# Substitutions in a nanobody against a LytTR family protein

The target was a LytTR family transcriptional regulator DNA-binding domain-containing protein from Eubacteriales.

Target sequence: MVENNVESVRENDRYLEAIINRKKRTIPIASIEYVESRGRKIVLHLGCGEMTFYSKISEIEEKLVNNGFVRVHQSFMVRMADISKISRTAIKCGKIEVPVSRRYYGELRKILE

Starting nanobody, numbered sequentially along the chain: QVQLVESGGGLVQPGGSLRLSCAASGISIRGALVGWYRQAPGKQRELVARSIFGSRTKYADSVKGRFTISRDNDKSTVYLQMNSLKPEDTAVYYCNIRTFISILSGSRDSWGQGTQVTVSS

All structures and binding effects described here were computed, and none was measured.

1. The starting design, as the current lead, received four substitutions: glycine 31 to alanine, leucine 33 to serine, threonine 99 to arginine and isoleucine 103 to alanine. Gly31 had grazed the target's Val65 to Gly68, Thr99 its Asn66, and Leu33 had rested on its Ile111. Ile103, in CDR3, had nestled among the target's Val70, Tyr104, Glu107, Leu108 and Ile111. With these applied, predicted binding went down. No reliable pose emerged, perhaps because two hydrophobic side chains had been shortened.

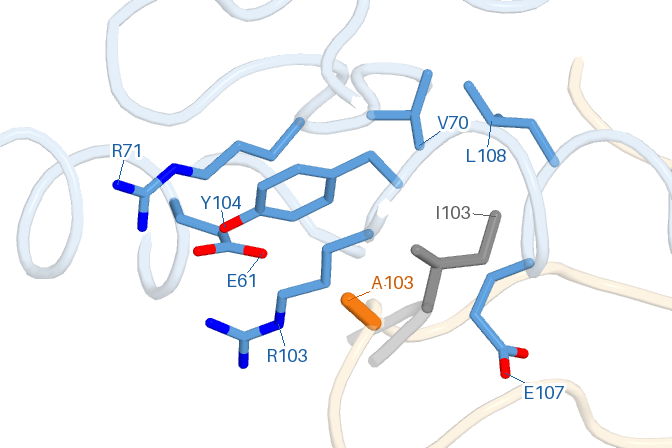
Isoleucine 103 to alanine near target Val70, Tyr104 and Leu108, with the old side chain gray, the new one orange and target residues blue. Each close-up shows one of several predicted models, with close polar atoms joined by dashes; a bond that most other predictions lack is treated as absent in the text.

2. This mutant changed arginine 30 to glutamate, arginine 50 to tyrosine and threonine 99 to leucine. Arg30, in CDR1, had sat near the target's like-charged Arg14, while Arg50 and Thr99 had brushed its Lys110 and Asn66, respectively. Swapping these in gave a weaker predicted binder. Glutamate might have relieved the repulsion, but the complex could not be placed with confidence, leaving the loss unexplained.

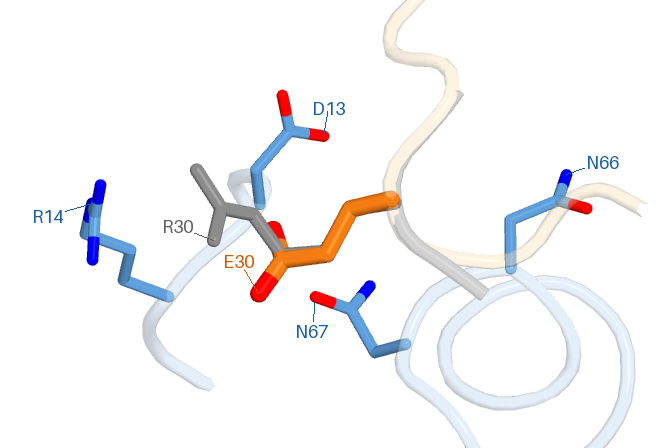
Arginine 30 to glutamate, overlaid on the earlier pose near target Asp13 and Arg14.

3. The substitutions were phenylalanine 53 to isoleucine, threonine 99 to tryptophan, isoleucine 101 to phenylalanine and leucine 104 to phenylalanine. Phe53, in CDR2, had leaned on the target's Gly68, and Leu104 on its Arg103, Tyr104 and Glu107. Thr99 had skimmed its Asn66, and Ile101 its Glu62 and Val65. The set seemed to hurt predicted binding. The pose was uncertain, and three new aromatic rings may have crowded CDR3.

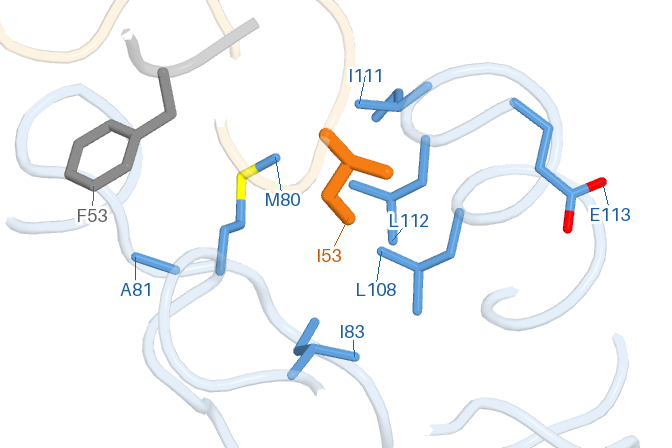
Phenylalanine 53 to isoleucine, overlaid on the earlier pose near target Met80, Ile83 and Leu112.

4. Leucine 33 to serine and isoleucine 103 to alanine returned, now with arginine 108 to glutamate. The first two residues had both touched the target's Ile111, whereas the binder's Arg108 had no consistent partner. This left the nanobody a weaker predicted binder, without a dependable pose. The pair shared with mutant 1 suggested that lost hydrophobic packing mattered, although neither substitution was tested alone.

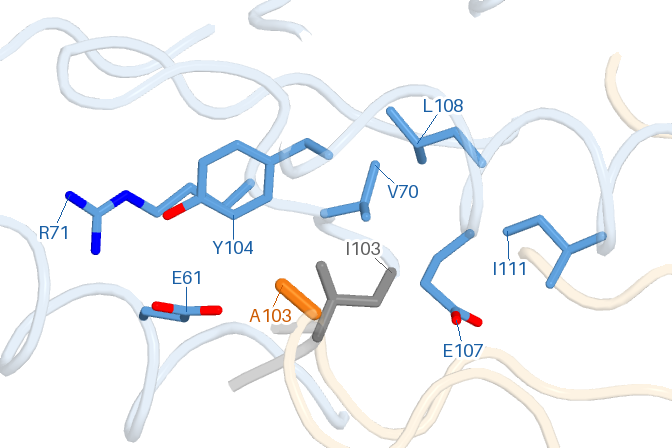
Isoleucine 103 to alanine near target Val70, Leu108 and Ile111.

5. The only substitution was glycine 31 to serine, where CDR1 had lightly met the target's Val65 to Gly68. With it applied, predicted binding stayed about flat, and the current lead was kept. Ser31 hydrogen-bonded to the target backbone at Val65, Gly68 and Phe69. The binder's Ser28 also bonded to the backbone of target Asn66, and Phe53 reached target Met80. The new bonds may only have repaid the cost of stripping water from polar groups.

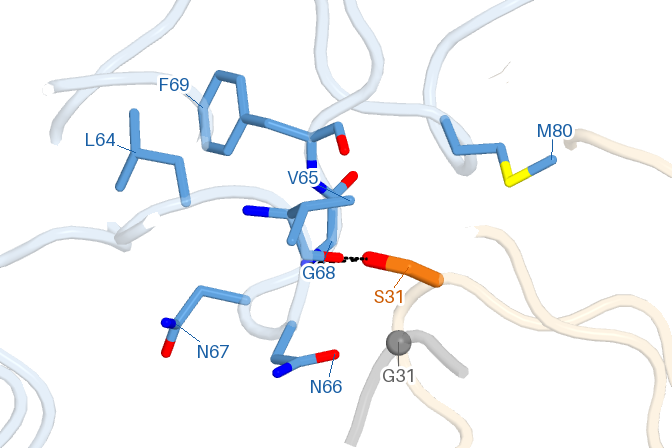
Glycine 31 to serine near target Val65, Gly68 and Phe69.

6. The same lightly touching position was changed from glycine 31 to leucine. Swapping in leucine made a much stronger predicted binder, which became the current lead. Leu31 packed against the target's Asn66, Gly68 and Met80. The pose shifted, bringing the binder's Phe53 onto Met80 and breaking its Ser102 hydrogen bond to target Glu61. Set beside the serine result, this suggested that the site rewarded filling space with nonpolar surface more than adding hydrogen bonds.

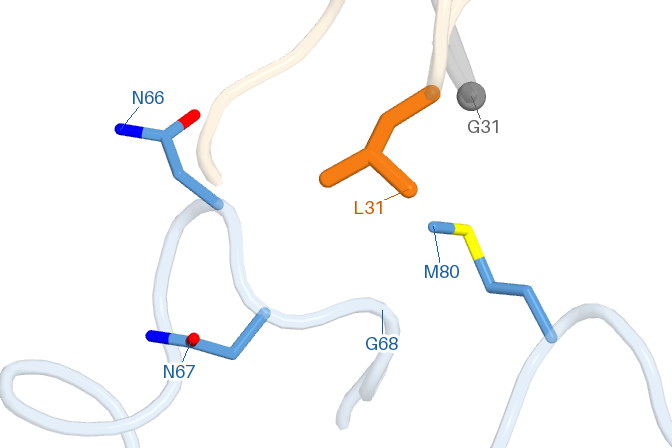
Glycine 31 to leucine near target Asn66, Gly68 and Met80.

7. CDR2 received isoleucine 52 to valine, glycine 54 to proline and serine 55 to alanine. Ile52 had rested on the target's Leu112, Gly54 had shared a backbone hydrogen bond with its Met80, and Ser55 had no regular contact. The combination seemed to hurt predicted binding badly, and no trustworthy pose was found. Proline was a plausible cause, since it restricts the backbone and lacks an amide hydrogen to donate.

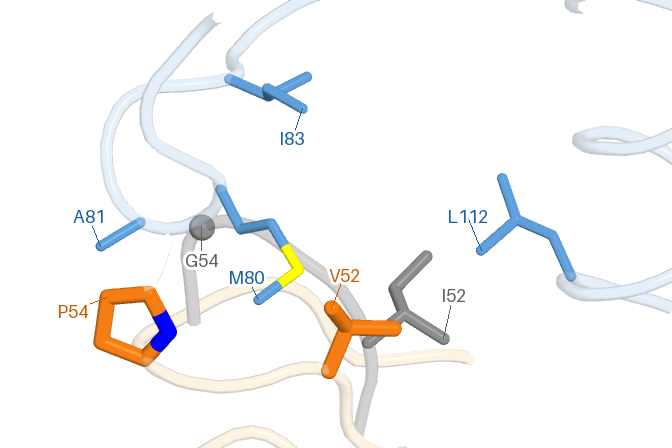
Isoleucine 52 to valine and glycine 54 to proline, overlaid on the earlier pose near target Met80 and Leu112.

8. This mutant combined arginine 30 to leucine, leucine 33 to valine, threonine 99 to arginine and isoleucine 101 to lysine. Arg30 and Thr99 had no stable partners in the current lead, Leu33 had touched the target's Ile111 and Leu112, and Ile101 had grazed its Val65. These left the nanobody a stronger predicted binder, and all four were carried forward. In a shifted pose, Leu30 lay on the target's Asn67 and Gly68, Val33 kept Leu112, Lys101 still grazed Val65, and Arg99 stayed unengaged. Leu31 gained target Val65 and Phe53 gained target Ser84 and Ile86, though Arg98 lost a hydrogen bond to the backbone of target Glu113. Broader nonpolar packing probably helped, but no single substitution could be credited.

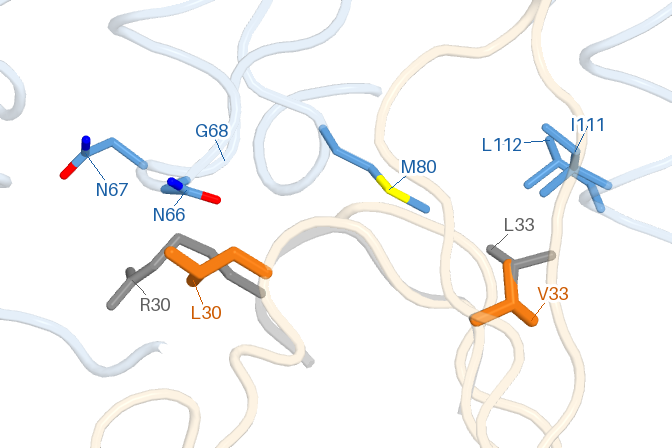
Arginine 30 to leucine and leucine 33 to valine near target Asn67, Gly68 and Leu112, with the old binder overlaid on the new pose.

9. Next came glycine 26 to serine, leucine 31 to isoleucine and arginine 98 to serine. Gly26 had no lasting contact, and Leu31 had covered the target's Val65, Gly68 and Met80. Arg98, in CDR3, had packed on target Ile111 and hydrogen-bonded to its backbone. With these applied, predicted binding fell sharply. Ile31 kept leucine's partners, but neither serine engaged the target. Arg56 gained target Leu112, while Val33, Phe53 and Phe100 each lost some packing. Serine was probably too short to replace Arg98.

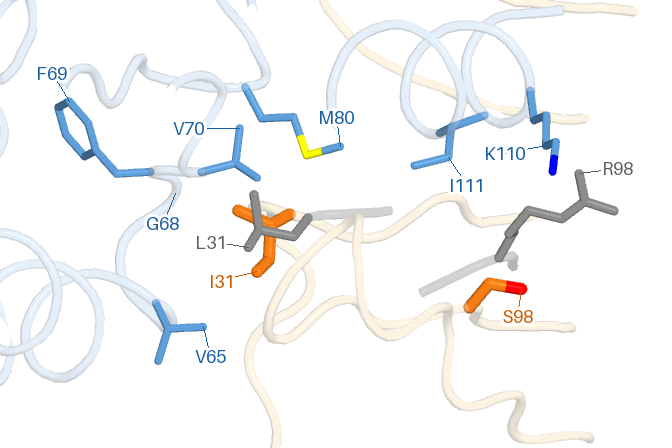
Leucine 31 to isoleucine and arginine 98 to serine near target Val65, Met80 and Ile111.

10. The substitutions were leucine 30 to isoleucine, phenylalanine 100 to serine and serine 107 to alanine. Leu30 had lain on the target's Asn67 and Gly68, Phe100 had spanned its Val70, Met80 and Ile111, and Ser107 had touched Ile111. Swapping these in gave a far weaker predicted binder with no convincing pose. Removing the ring from that hydrophobic patch seemed the likeliest cause.

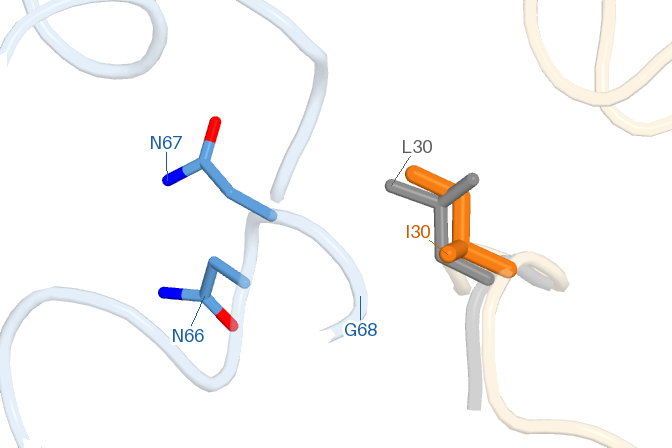
Leucine 30 to isoleucine, overlaid on the earlier pose near target Asn67 and Gly68.

11. This mutant carried glycine 26 to histidine, phenylalanine 53 to leucine, phenylalanine 100 to aspartate and lysine 101 to histidine. Phe53 had contacted the target's Ile83, Ser84, Ile86 and Leu112, and Phe100 its Val70, Met80 and Ile111. Lys101 had only skimmed the target, and Gly26 had stood free. The set seemed to hurt predicted binding severely, leaving the pose unresolved. Burying aspartate's charge against nonpolar residues would probably have been costly.

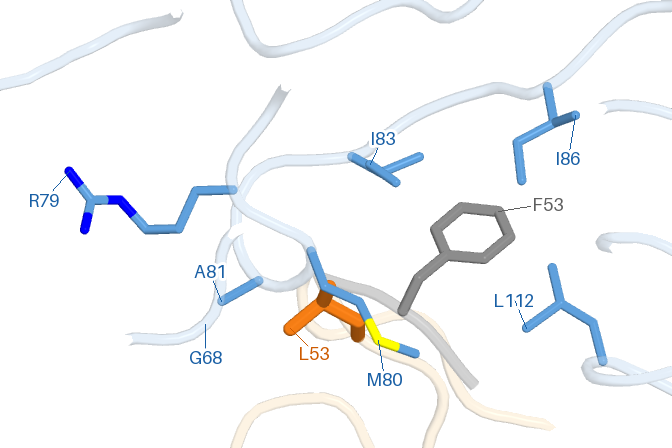
Phenylalanine 53 to leucine, overlaid on the earlier pose near target Ile83, Ile86 and Leu112.

12. Isoleucine 52 to serine and glycine 54 to alanine accompanied serine 107 to asparagine. Ile52 had rested on the target's Leu112, Gly54 had brushed its Met80, Ala81 and Ile83, and Ser107 had met its Ile111. These left the nanobody a much weaker predicted binder, with no firm placement. Position 52 may have needed a nonpolar side chain, or, as mutant 7 also hinted, position 54 may have needed glycine's flexibility.

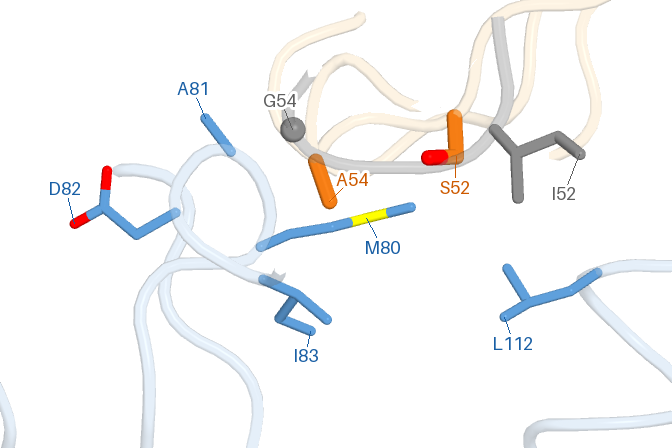
Glycine 54 to alanine and isoleucine 52 to serine, overlaid on the earlier pose near target Met80, Ala81 and Leu112.

13. Serine 107 to glycine, made alone, removed a small CDR3 side chain that had touched the target's Ile111. With it applied, predicted binding dropped steeply. Gly107 held no contact and the pose moved. Leu30 and Leu31 lost target Gly68, and Val33 lost target Leu112, although Ser28 gained target Asn66 and Phe53 gained Ile111. Such widespread change suggested that Ser107 helped set the loop's shape as well as touching the target.

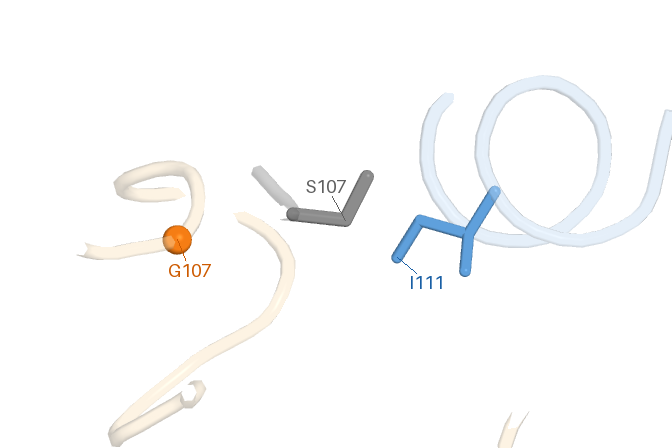
Serine 107 to glycine beside target Ile111.

14. The substitutions were serine 28 to asparagine, arginine 50 to phenylalanine and arginine 56 to histidine. Ser28 had grazed the target's Asn66, Arg50 had skirted its Ile111 to Glu113, and Arg56 had no settled partner. Swapping these in made a far weaker predicted binder. Asn28 still grazed Asn66, while Phe50 packed on target Leu112 and His56 brushed it. Val33 lost that same leucine, Phe53 lost target Ser84, and Phe100 lost target Val70. The new ring may have displaced better packing.

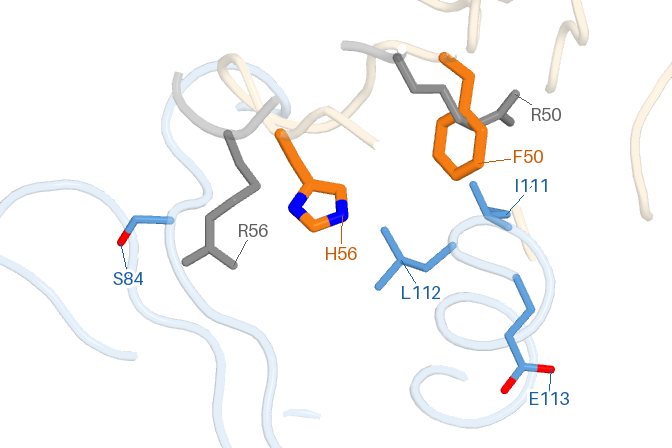
Arginine 50 to phenylalanine and arginine 56 to histidine near target Ser84, Leu112 and Glu113.

15. Four substitutions restored starting residues: leucine 30 to arginine, leucine 31 to glycine, valine 33 to leucine and lysine 101 to isoleucine. The leucines had covered the target's Val65, Asn67, Gly68 and Met80, Val33 had touched its Leu112, and Lys101 had skimmed Val65. The reversal seemed to hurt predicted binding greatly. In a shifted pose, Arg30 pressed against the target's like-charged Arg14, Leu33 returned to its Ile111, and Gly31 and Ile101 made only glancing contact. The binder's Asp74 formed a salt bridge with Arg14 and Arg99 reached target Asn66, but Arg98 lost Ile111 and Phe53 lost target Ser84. The gains apparently could not replace the lost packing.

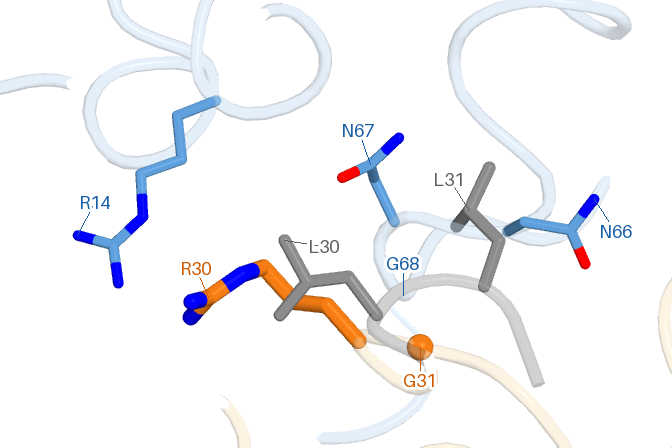
Leucine 30 to arginine and leucine 31 to glycine near target Arg14 and Gly68, with the old binder overlaid on the new pose.

16. Phenylalanine 100 to valine was tested alone, at the residue that had bridged the target's Val70, Met80 and Ile111. It left the nanobody a weaker predicted binder. Val100 reached only Ile111, and Val33 lost target Leu112. Being hydrophobic was apparently not enough here, since the side chain also had to span the patch.

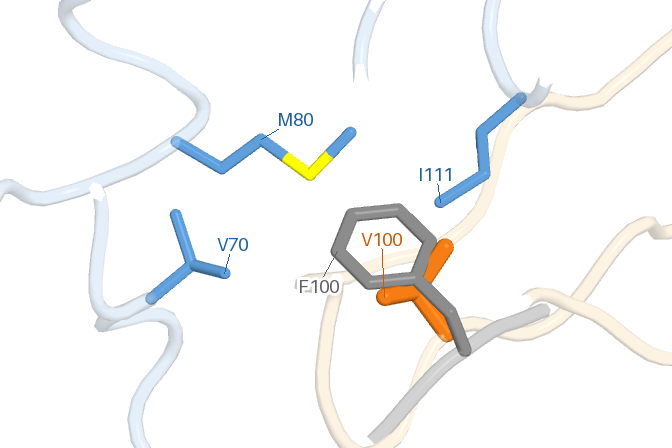
Phenylalanine 100 to valine near target Val70, Met80 and Ile111.

17. This mutant joined glycine 26 to lysine, serine 28 to histidine, arginine 50 to leucine and phenylalanine 100 to proline. Only Phe100 had packed firmly, on the patch around target Met80, while Ser28 and Arg50 had touched lightly and Gly26 had no steady partner. With these applied, predicted binding went far down, and no credible pose remained. Proline could have both sacrificed the ring's packing and distorted CDR3.

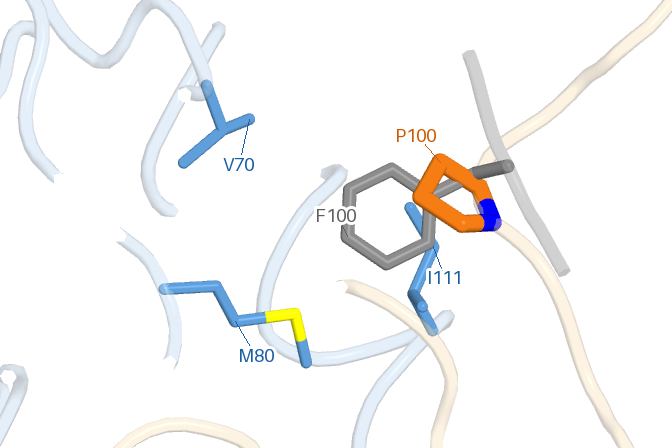
Phenylalanine 100 to proline, overlaid on the earlier pose near target Val70, Met80 and Ile111.

18. The substitutions were arginine 50 to lysine, phenylalanine 100 to methionine and lysine 101 to arginine. Arg50 had skirted the target's Ile111 to Glu113, Phe100 had covered its Val70, Met80 and Ile111, and Lys101 had grazed its Val65. Swapping these in gave a much weaker predicted binder whose pose was doubtful. All three were fairly conservative, so the cause was unclear, though flexible methionine may have been a poor substitute for a flat ring.

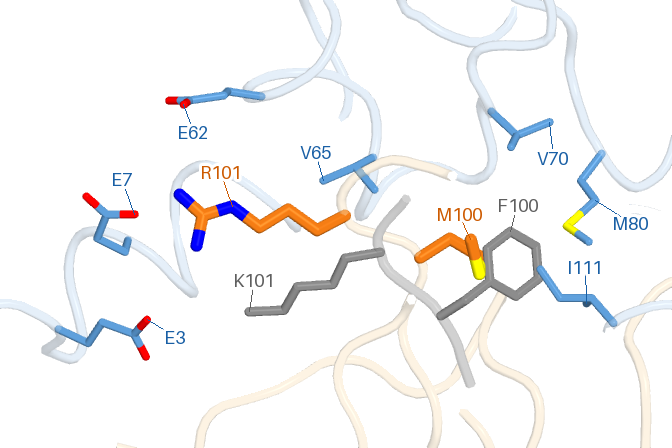
Phenylalanine 100 to methionine and lysine 101 to arginine near target Glu62, Val70 and Met80.

19. CDR2 received isoleucine 52 to valine, phenylalanine 53 to serine and arginine 56 to leucine. Ile52 had rested on the target's Leu112, Phe53 had contacted its Ile83, Ser84, Ile86 and Leu112, and Arg56 had been unengaged. The combination seemed to help predicted binding and became the current lead. Val52 packed on target Met80, while Ser53 touched target Ala81 and hydrogen-bonded to the backbone of Ile83. Leu56 took over Ser84 and Ile86, and the binder's Ser55 also met Ser84. The substitutions probably cooperated, with leucine covering surface that the ring had vacated. Valine 52, also present in mutant 7, was evidently tolerated in this setting.

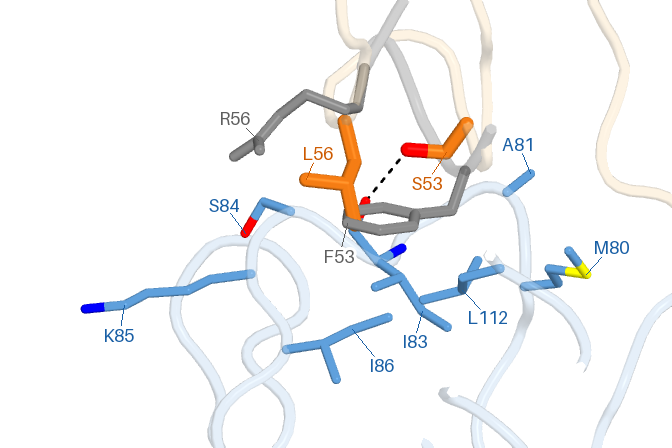
Phenylalanine 53 to serine and arginine 56 to leucine near target Ala81, Ile83, Ser84 and Ile86.

Mutant 19 was the best design overall, with a confidently modelled interface and far stronger predicted binding than the start. It retained the substitutions of mutants 6 and 8 alongside its own.

Final sequence: QVQLVESGGGLVQPGGSLRLSCAASGISILLAVVGWYRQAPGKQRELVARSVSGSLTKYADSVKGRFTISRDNDKSTVYLQMNSLKPEDTAVYYCNIRRFKSILSGSRDSWGQGTQVTVSS

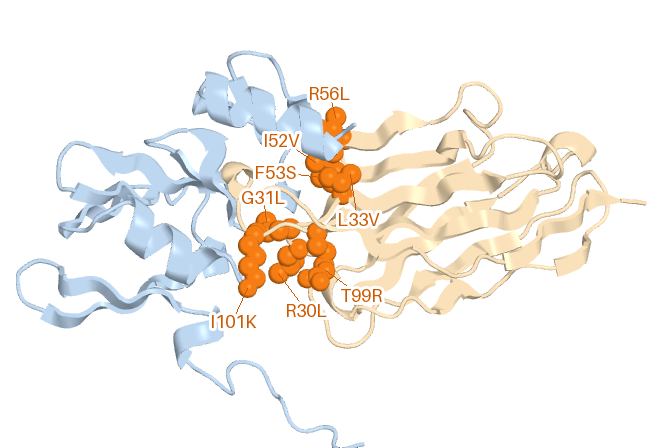
The whole final complex, with the target pale blue, the binder pale orange and side chains that differ from the start as orange spheres.

The predictions favored broad hydrophobic coverage of the target's Val70, Met80, Ile111 and Leu112. Single substitutions gave the clearest evidence, supporting leucine at binder position 31 against target Gly68 and Met80, phenylalanine at 100 across Met80 and Ile111, and serine at 107 beside Ile111.

With less direct support, they favored nonpolar side chains at binder positions 30, 33 and 52, and kept Ile103 and Leu104 against the target helix around Tyr104. Leucine at 56, paired with serine at 53, suited the target's Ile83 to Ile86. The final hydrogen bonds went to target backbone, from Ser53 to Ile83, Arg50 to Leu112, and Arg98 to Ile111 and Glu113.

The predictions disfavored shrinking the binder's Phe100 or replacing its Ser107 with glycine. From combined substitutions only, they also argued against shortening Arg98 or Ile103, replacing Arg50 or Gly54, and restoring arginine at 30 near the target's Arg14.